# Side-chain chemistry of a minibinder against BnaA07g37770D

The site on BnaA07g37770D, a protein from the Brassicaceae, poses a problem of mixed chemistry. Its helices, strands and loops set nonpolar side chains, which favor burial, beside charged ones, which are costly to strip of water. A binder has to accommodate both.

The target sequence, possibly a single domain of the protein: MEERKEKRIIMFPLPFPGHFNPLVQLARIFHHRGFSITIIHTSFNFPDTTHYPNFAFRTIHHHNEGEEEEDPLSKPDASGMDLVTFIRQLREGYADPFRESLKAEVGGGERACCLVSDVVWGRTTEVAAEEVGIRRMVLTTSGVASFCAFAAYPLLRDKHYLPIQGNTKFTLL

The starting minibinder, 65 residues long: SNLNYSGKAELHSYIPMNEDEKEDMKEMLQIVYEAIIDTQGDQMSEEEKQALKDNFQSLFDQVDS

This is the structural model for those sequences.
Amino acid sequence: MEERKEKRIIMFPLPFPGHFNPLVQLARIFHHRGFSITIIHTSFNFPDTTHYPNFAFRTIHHHNEGEEEEDPLSKPDASGMDLVTFIRQLREGYADPFRESLKAEVGGGERACCLVSDVVWGRTTEVAAEEVGIRRMVLTTSGVASFCAFAAYPLLRDKHYLPIQGNTKFTLL
Amino acid sequence: SNLNYSGKAELHSYIPMNEDEKEDMKEMLQIVYEAIIDTQGDQMSEEEKQALKDNFQSLFDQVDS
Repeated sequence: MEERKEKRIIMFPLPFPGHFNPLVQLARIFHHRGFSITIIHTSFNFPDTTHYPNFAFRTIHHHNEGEEEEDPLSKPDASGMDLVTFIRQLREGYADPFRESLKAEVGGGERACCLVSDVVWGRTTEVAAEEVGIRRMVLTTSGVASFCAFAAYPLLRDKHYLPIQGNTKFTLL
Repeated sequence: SNLNYSGKAELHSYIPMNEDEKEDMKEMLQIVYEAIIDTQGDQMSEEEKQALKDNFQSLFDQVDS
């Protein structure tokens, strides 16, 4: 049979239902088309994987995981944190753990075709993918009209292709 | 709010692809394009749909080059 051909997609969703669910729906379509799916997911909001028997899950832990299970993002007072600060701490706290997990998946597996990640991860996926040398597709998965494929998101930002306005915007028309 | 990300994109493809890898990447791109249209198409103007189509065509061409 043709099972020898490993076509692997590594996916890294943002750990919130409005971002996770659309990426997982895409993962199901990829899997139906013959791709093996590995989902790297934060321990924060880690899903019930019994609902996804056809996917491999890898858990990464916030860099503060030591003896204290509670990181700043999991504590009750995190609700007083503004969105920009919350996203920055998410990106920073999982940057090294994600990079290590990605490196292991690409270095140890047969072939990883692509990393597919949520756009909100920003530099976390950019730095890791550049170091590992994996192609990446960056998707917008929240409530607005597109998933967009981006292999060079940091370059677009640095070259002013993405307008930087008074608030954070990821959409241009 | 501006939740749609529609800026210019490039596929990061410094890694050479054999023919099987090219076909896999094209299939992935087709799947993503169709998923966007199927889930968000009713909320997109015809201008936005055309821009998306042009963007994905560019990505397909990049894979084949």

Every structure and binding effect described here was computed, and none was measured.

At the start, the binder's first helix made most of the contacts, with a few more from the preceding loops. Each design below carried one substitution and was compared with the working design, meaning the best one up to that point.

## 1. Valine in place of Gln40

This design examined valine in place of Gln40, and predicted binding was diminished. Glutamine, in the binder's first helix, had rested against target Val144, whereas the variant could not be placed reliably on the target. Valine is shorter and less suited to helices, and either property may have mattered.

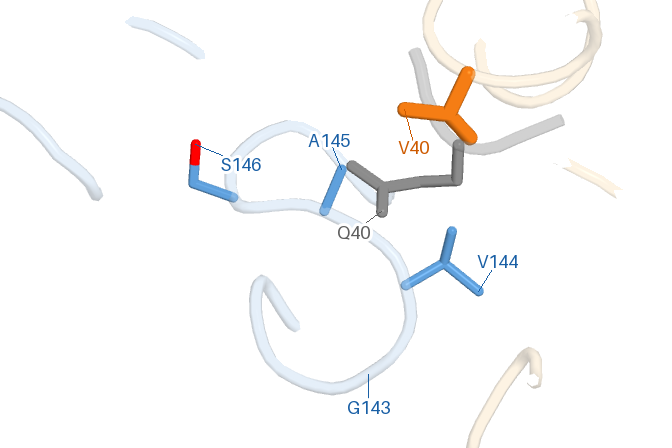
Valine (orange) in place of Gln40 (gray), with target Gly143, Val144, Ala145 and Ser146 in blue. Here and below, any dashes link polar atoms that lie close in one sampled model; a bond that most other predictions lack is treated as absent in the text.

## 2. Isoleucine in place of Ser13

Carrying isoleucine in place of Ser13, the binder was predicted to attach more firmly. The loop serine had only grazed target Arg135, while isoleucine lay against it, probably exploiting the hydrocarbon stretch beneath arginine's charged tip.

The binder also shifted. Its Leu11 met target Met137 and its Tyr14 met target Ala129 and Ile134, although its Ile36 left target Phe147. This became the working design.

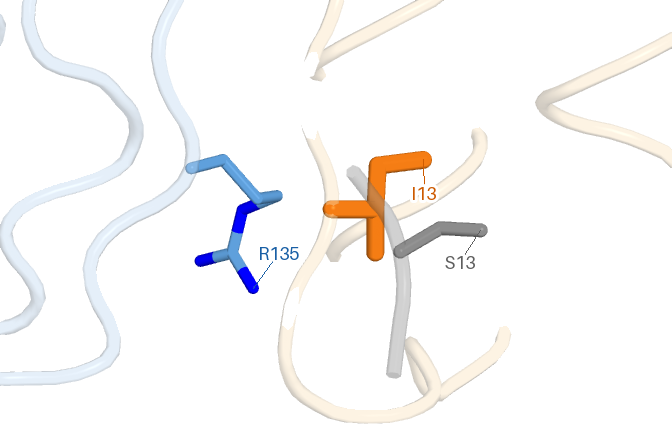
Isoleucine in place of Ser13, with target Arg135.

## 3. Alanine in place of Ile13

For alanine in place of Ile13, the computed result was a loss in binding relative to the working design. Alanine scarcely reached target Arg135. The binder moved, and its Glu10 and His12 lost their backbone hydrogen bonds to target Val138 and Arg136. Since serine and alanine both trailed isoleucine, nonpolar bulk here probably helped hold the neighboring strand in position. Ile13 stayed.

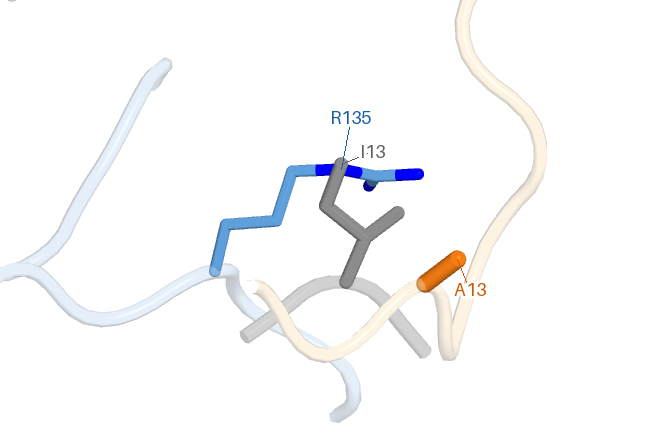
Alanine in place of Ile13, with target Arg135.

## 4. Histidine in place of Met17

Histidine in place of Met17 brought a large predicted impairment. The loop methionine had also leaned on target Arg135, and with histidine no dependable bound arrangement emerged. A rigid, polar ring may be unable to follow the arginine side chain as flexible methionine can.

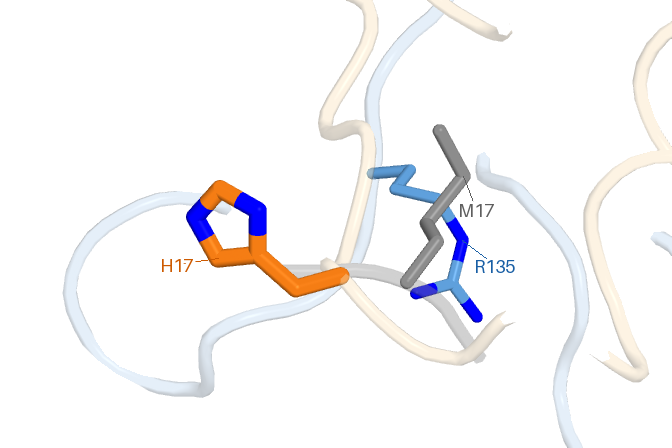
Histidine in place of Met17, overlaid on the earlier design's pose, with target Arg135.

## 5. Leucine in place of Tyr5

Here leucine was examined in place of Tyr5, and modelled binding was enhanced. This loop tyrosine had touched target Tyr153 at the start but had no consistent partner in the working design. Leucine settled against target Thr141, suggesting that a smaller aliphatic group fitted where the aromatic ring did not. Leu5 was carried forward alongside Ile13.

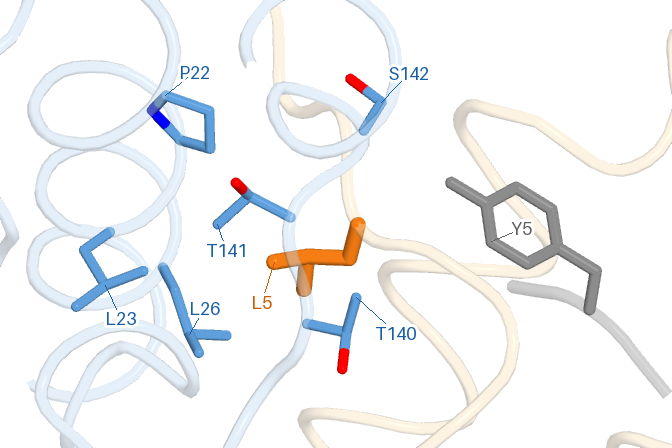
Leucine in place of Tyr5, with the old binder overlaid on the new pose near target Pro22, Leu26, Thr141 and Ser142.

## 6. Valine in place of Ala9

With valine in place of Ala9, the binder was expected to hold the target more firmly. Alanine, just before the binder's strand, had only brushed target Val138 and Leu139. Valine's extra methyl groups reached target Met137 and Leu139, plausibly burying more nonpolar surface. Elsewhere, binder Ser1 gained a hydrogen bond to target Gln25, and binder Asp24 a salt bridge to target Arg4. Val9 joined the working design.

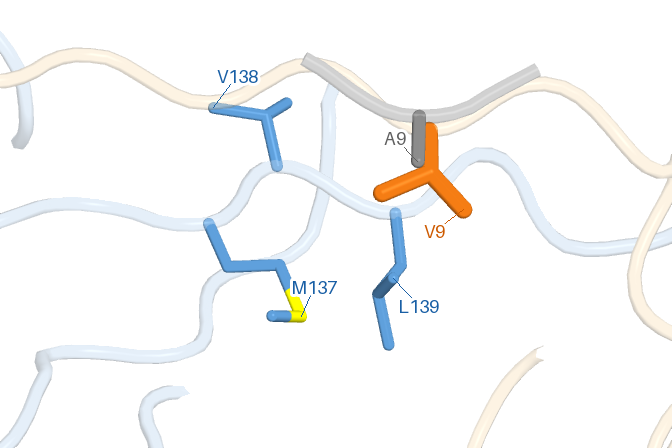
Valine in place of Ala9, with target Met137, Val138 and Leu139.

## 7. Arginine in place of Glu21

Binding was computed for arginine in place of Glu21, and the result was a large loss. In the working design this helix glutamate had made only slight contact with target Lys5 and Arg135, yet the variant had no trustworthy placement. Putting a positive charge among basic target residues probably turned attraction into repulsion.

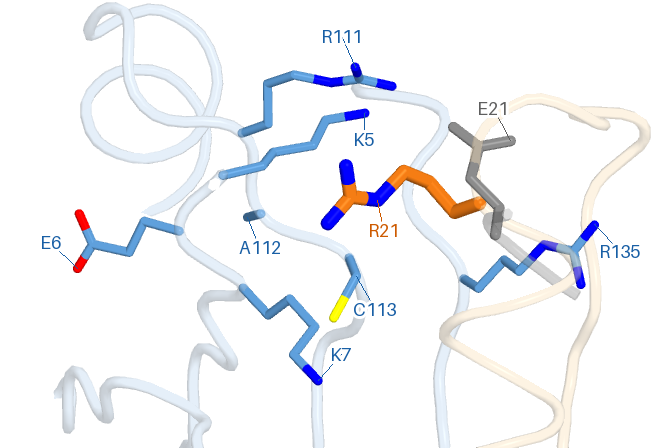
Arginine in place of Glu21, with target Lys5, Lys7, Arg111 and Arg135.

## 8. Glycine in place of Ser6

Glycine in place of Ser6 was predicted to make little difference. Glycine kept this loop's backbone-to-backbone hydrogen bond with target Thr140 but gave up serine's additional hydrogen bond and packing there, and binder Leu5 lost touch with target Thr141. The backbone bond may have been the main contribution of position 6. The working design kept serine.

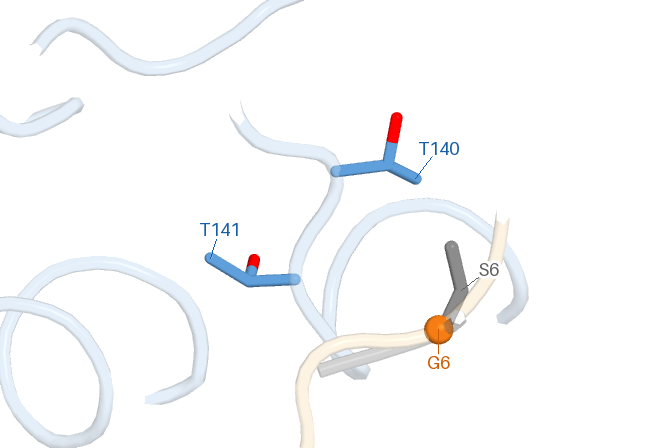
Glycine in place of Ser6, with target Thr140 and Thr141.

## 9. Asparagine in place of Glu21

This design examined asparagine in place of Glu21, and predicted binding was greatly diminished. Where glutamate had skimmed target Lys5 and Arg135, asparagine gave no convincing complex. Because asparagine is neutral, repulsion alone could not explain both substitutions at this position. More likely, glutamate's negative charge, perhaps together with its reach, was itself valuable.

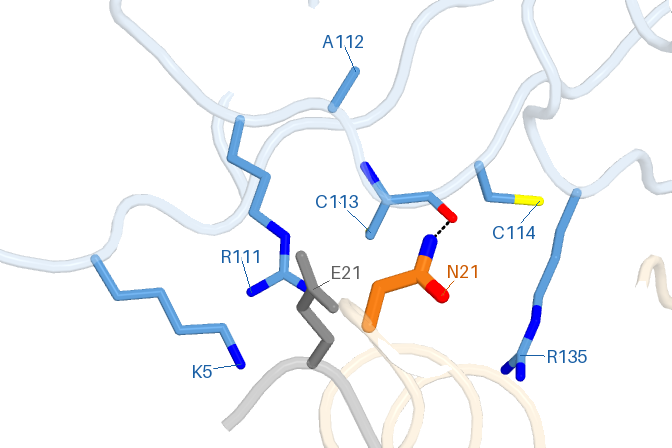
Asparagine in place of Glu21, with target Lys5, Arg111 and Arg135.

## 10. Tyrosine in place of Ile31

Carrying tyrosine in place of Ile31, the binder was predicted to attach far less firmly. Isoleucine had nestled against Ile29, Phe30 and Arg33 on a target helix, while the variant's position on the target was uncertain. The long, rigid phenol may have been too large for the space between the binder and target helices.

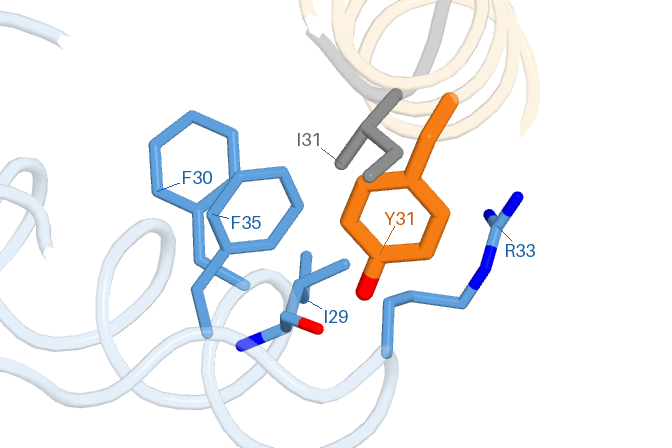
Tyrosine in place of Ile31, overlaid on the earlier design's pose, with target Ile29, Phe30, Arg33 and Phe35.

## 11. Isoleucine in place of Asp24

For isoleucine in place of Asp24, the computed result was a gain in binding. The helix aspartate had paired with target Arg4 and touched target Cys113. Isoleucine gave up the salt bridge, kept the cysteine contact, and added packing against target Lys7 and Phe35.

Covering this nonpolar surface apparently outweighed both the ion pair and several contacts lost elsewhere, including that of binder Leu29 with target Met137. Ile24 entered the working design.

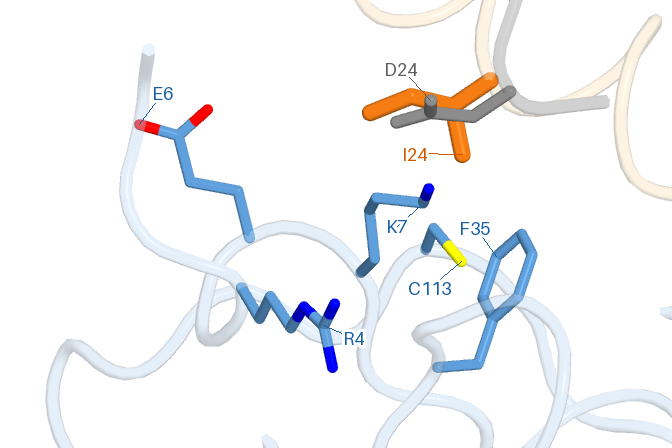
Isoleucine in place of Asp24, with target Arg4, Lys7, Phe35 and Cys113.

## 12. Glycine in place of Glu27

Glycine in place of Glu27 brought a predicted impairment. Glutamate had formed a salt bridge with target Lys7 and rested on target Phe35, and glycine kept neither interaction. Its flexibility may also have loosened the binder's helix.

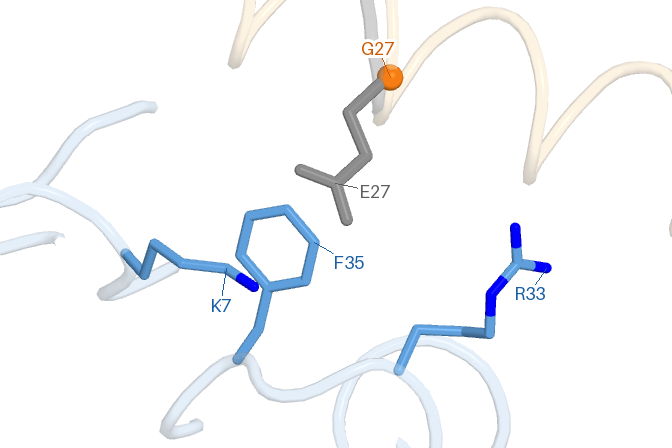
Glycine in place of Glu27, with target Lys7, Arg33 and Phe35.

## 13. Lysine in place of Tyr14

Here lysine was examined in place of Tyr14, and modelled binding was diminished. The loop tyrosine had covered target Ala129, Glu130, Gly133 and Ile134 and hydrogen-bonded to target Arg136. Lysine engaged only Glu130, through packing and a salt bridge. Even with new hydrogen bonds elsewhere, the ion pair seemingly could not replace the ring's broad coverage.

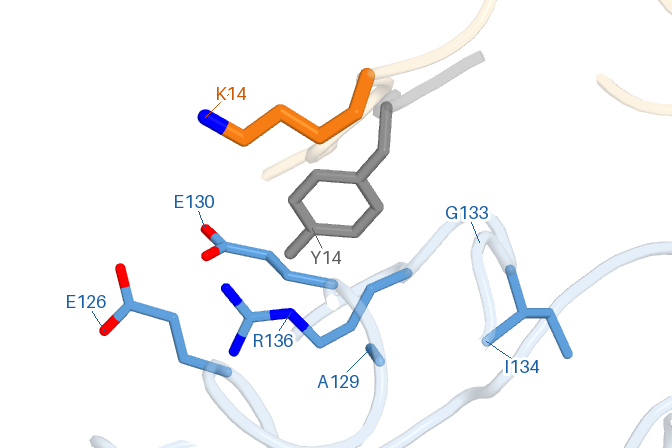
Lysine in place of Tyr14, with target Ala129, Glu130, Gly133, Ile134 and Arg136.

## 14. Isoleucine in place of Ala35

With isoleucine in place of Ala35, the binder was expected to hold far less firmly. The helix alanine had lain just within reach of target Leu26 and Ile29. Isoleucine made fuller contact with the latter, but binder Val32 lost target Leu26 and Phe30, and binder Ile31 lost target Phe35. The added bulk probably propped the helix away from the surface, so a light contact need not signal spare room.

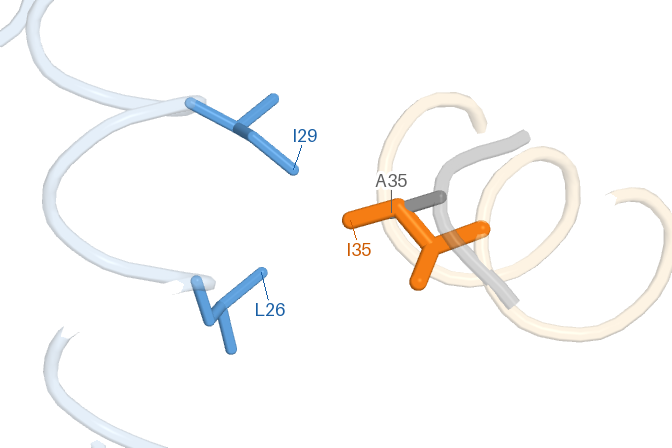
Isoleucine in place of Ala35, with target Leu26 and Ile29.

## 15. Leucine in place of Glu27

Binding was computed for leucine in place of Glu27, and the result was a large loss. Leucine preserved the contact with target Phe35 but could not pair with target Lys7. The binder shifted, and its Leu5 and Ser6 lost their holds on target Thr141 and Thr140.

Glycine and leucine both removed the salt bridge, which suggests that the charge mattered. The local contacts did not explain why leucine cost more.

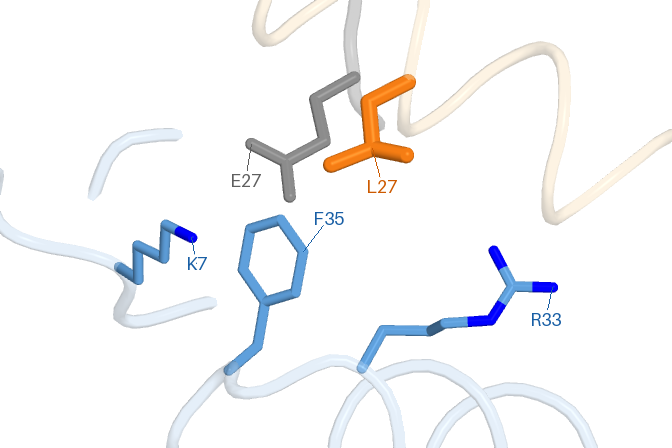
Leucine in place of Glu27, with target Lys7, Arg33 and Phe35.

## 16. Aspartate in place of His12

Aspartate in place of His12 brought a severe predicted impairment. This strand position kept its backbone hydrogen bond with target Arg136 and exchanged packing on that arginine for a salt bridge. However, the new carboxylate also sat close to target Glu126, and binder Leu5, Ile13 and Tyr14 all lost packing contacts. Repulsion and poorer packing probably outweighed the new attraction.

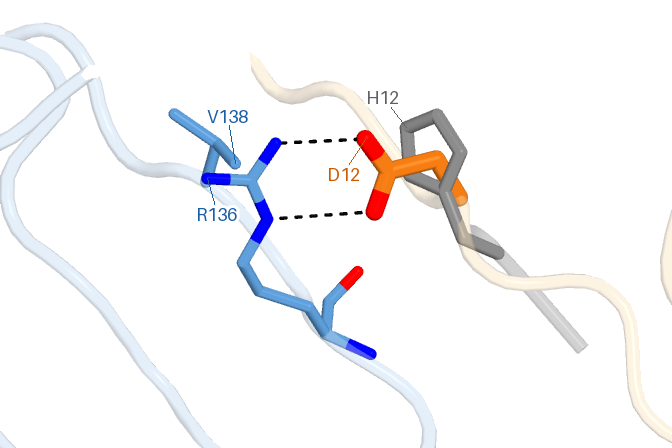
Aspartate in place of His12, with target Arg136 and Val138.

## 17. Arginine in place of Glu10

This design examined arginine in place of Glu10, and predicted binding was essentially unaffected. Either residue made the same backbone hydrogen bond with target Val138. This strand position appeared to act through its main chain, which would explain its tolerance of a charge reversal. Glu10 was retained.

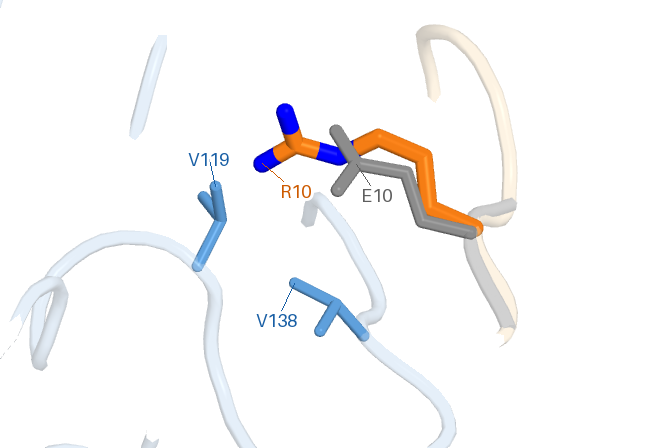
Arginine in place of Glu10, with target Val119 and Val138.

## 18. Serine in place of Ile31

Carrying serine in place of Ile31, the binder was predicted to attach far less firmly. In the working design, isoleucine had contacted target Phe30, Arg33 and Phe35. Serine still touched Phe30 and Arg33 and added a hydrogen bond to the arginine, but it no longer reached Phe35. Together with the tyrosine result, this suggested a need for a nonpolar side chain of intermediate size.

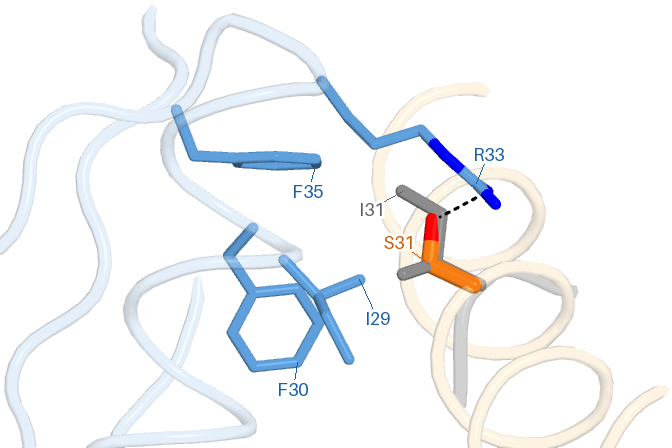
Serine in place of Ile31, with target Ile29, Phe30, Arg33 and Phe35.

## What the target wants from a binder

The best overall was design 11, whose predicted binding was far better than that of the start and whose interface was modelled with confidence. It carried leucine in place of Tyr5, valine in place of Ala9, and isoleucine in place of both Ser13 and Asp24.

Its sequence: SNLNLSGKVELHIYIPMNEDEKEIMKEMLQIVYEAIIDTQGDQMSEEEKQALKDNFQSLFDQVDS

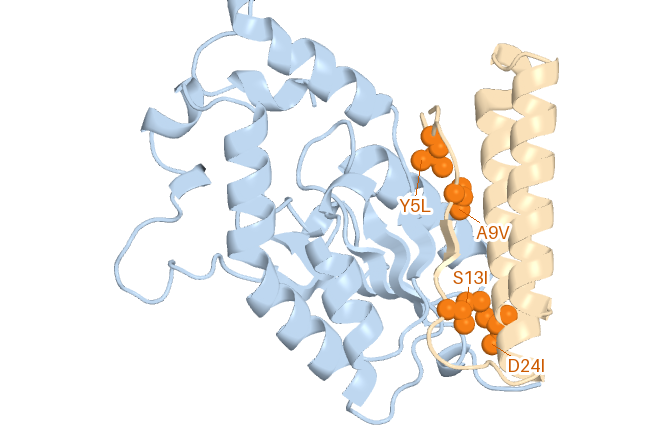
The whole final complex, with the target in pale blue, the binder in pale orange and the side chains that differ from the start as orange spheres.

Two parts of the binder carried the modelled interface. The first was an extended segment, whose positions 4, 6, 10 and 12 made backbone hydrogen bonds with target Ser142, Thr140, Val138 and Arg136. Along and just beyond it, the predictions favored aliphatic side chains at binder positions 5, 9 and 13, histidine over aspartate at 12, tyrosine over lysine at 14 and methionine over histidine at 17. Positions 6 and 10 tolerated the substitutions tried.

The second was the binder's first helix. Its Met25, Met28 and Val32, which were never varied, lay on a largely nonpolar surface including target Leu26, Phe30, Cys114 and Met137. Around them the predictions favored isoleucine at binder positions 24 and 31, a small residue at 35 and glutamine over valine at 40. They also favored glutamate at 21 and 27: in the final complex, the former paired with target Arg111 and Arg135 and the latter with target Lys7.

The predictions argued against removing either glutamate, shrinking position 13, crowding position 35, putting a small polar or large aromatic residue at 31, or placing an acid near target Glu126. Overall, they favored added nonpolar contact where there was room for it and where those glutamates stayed in place.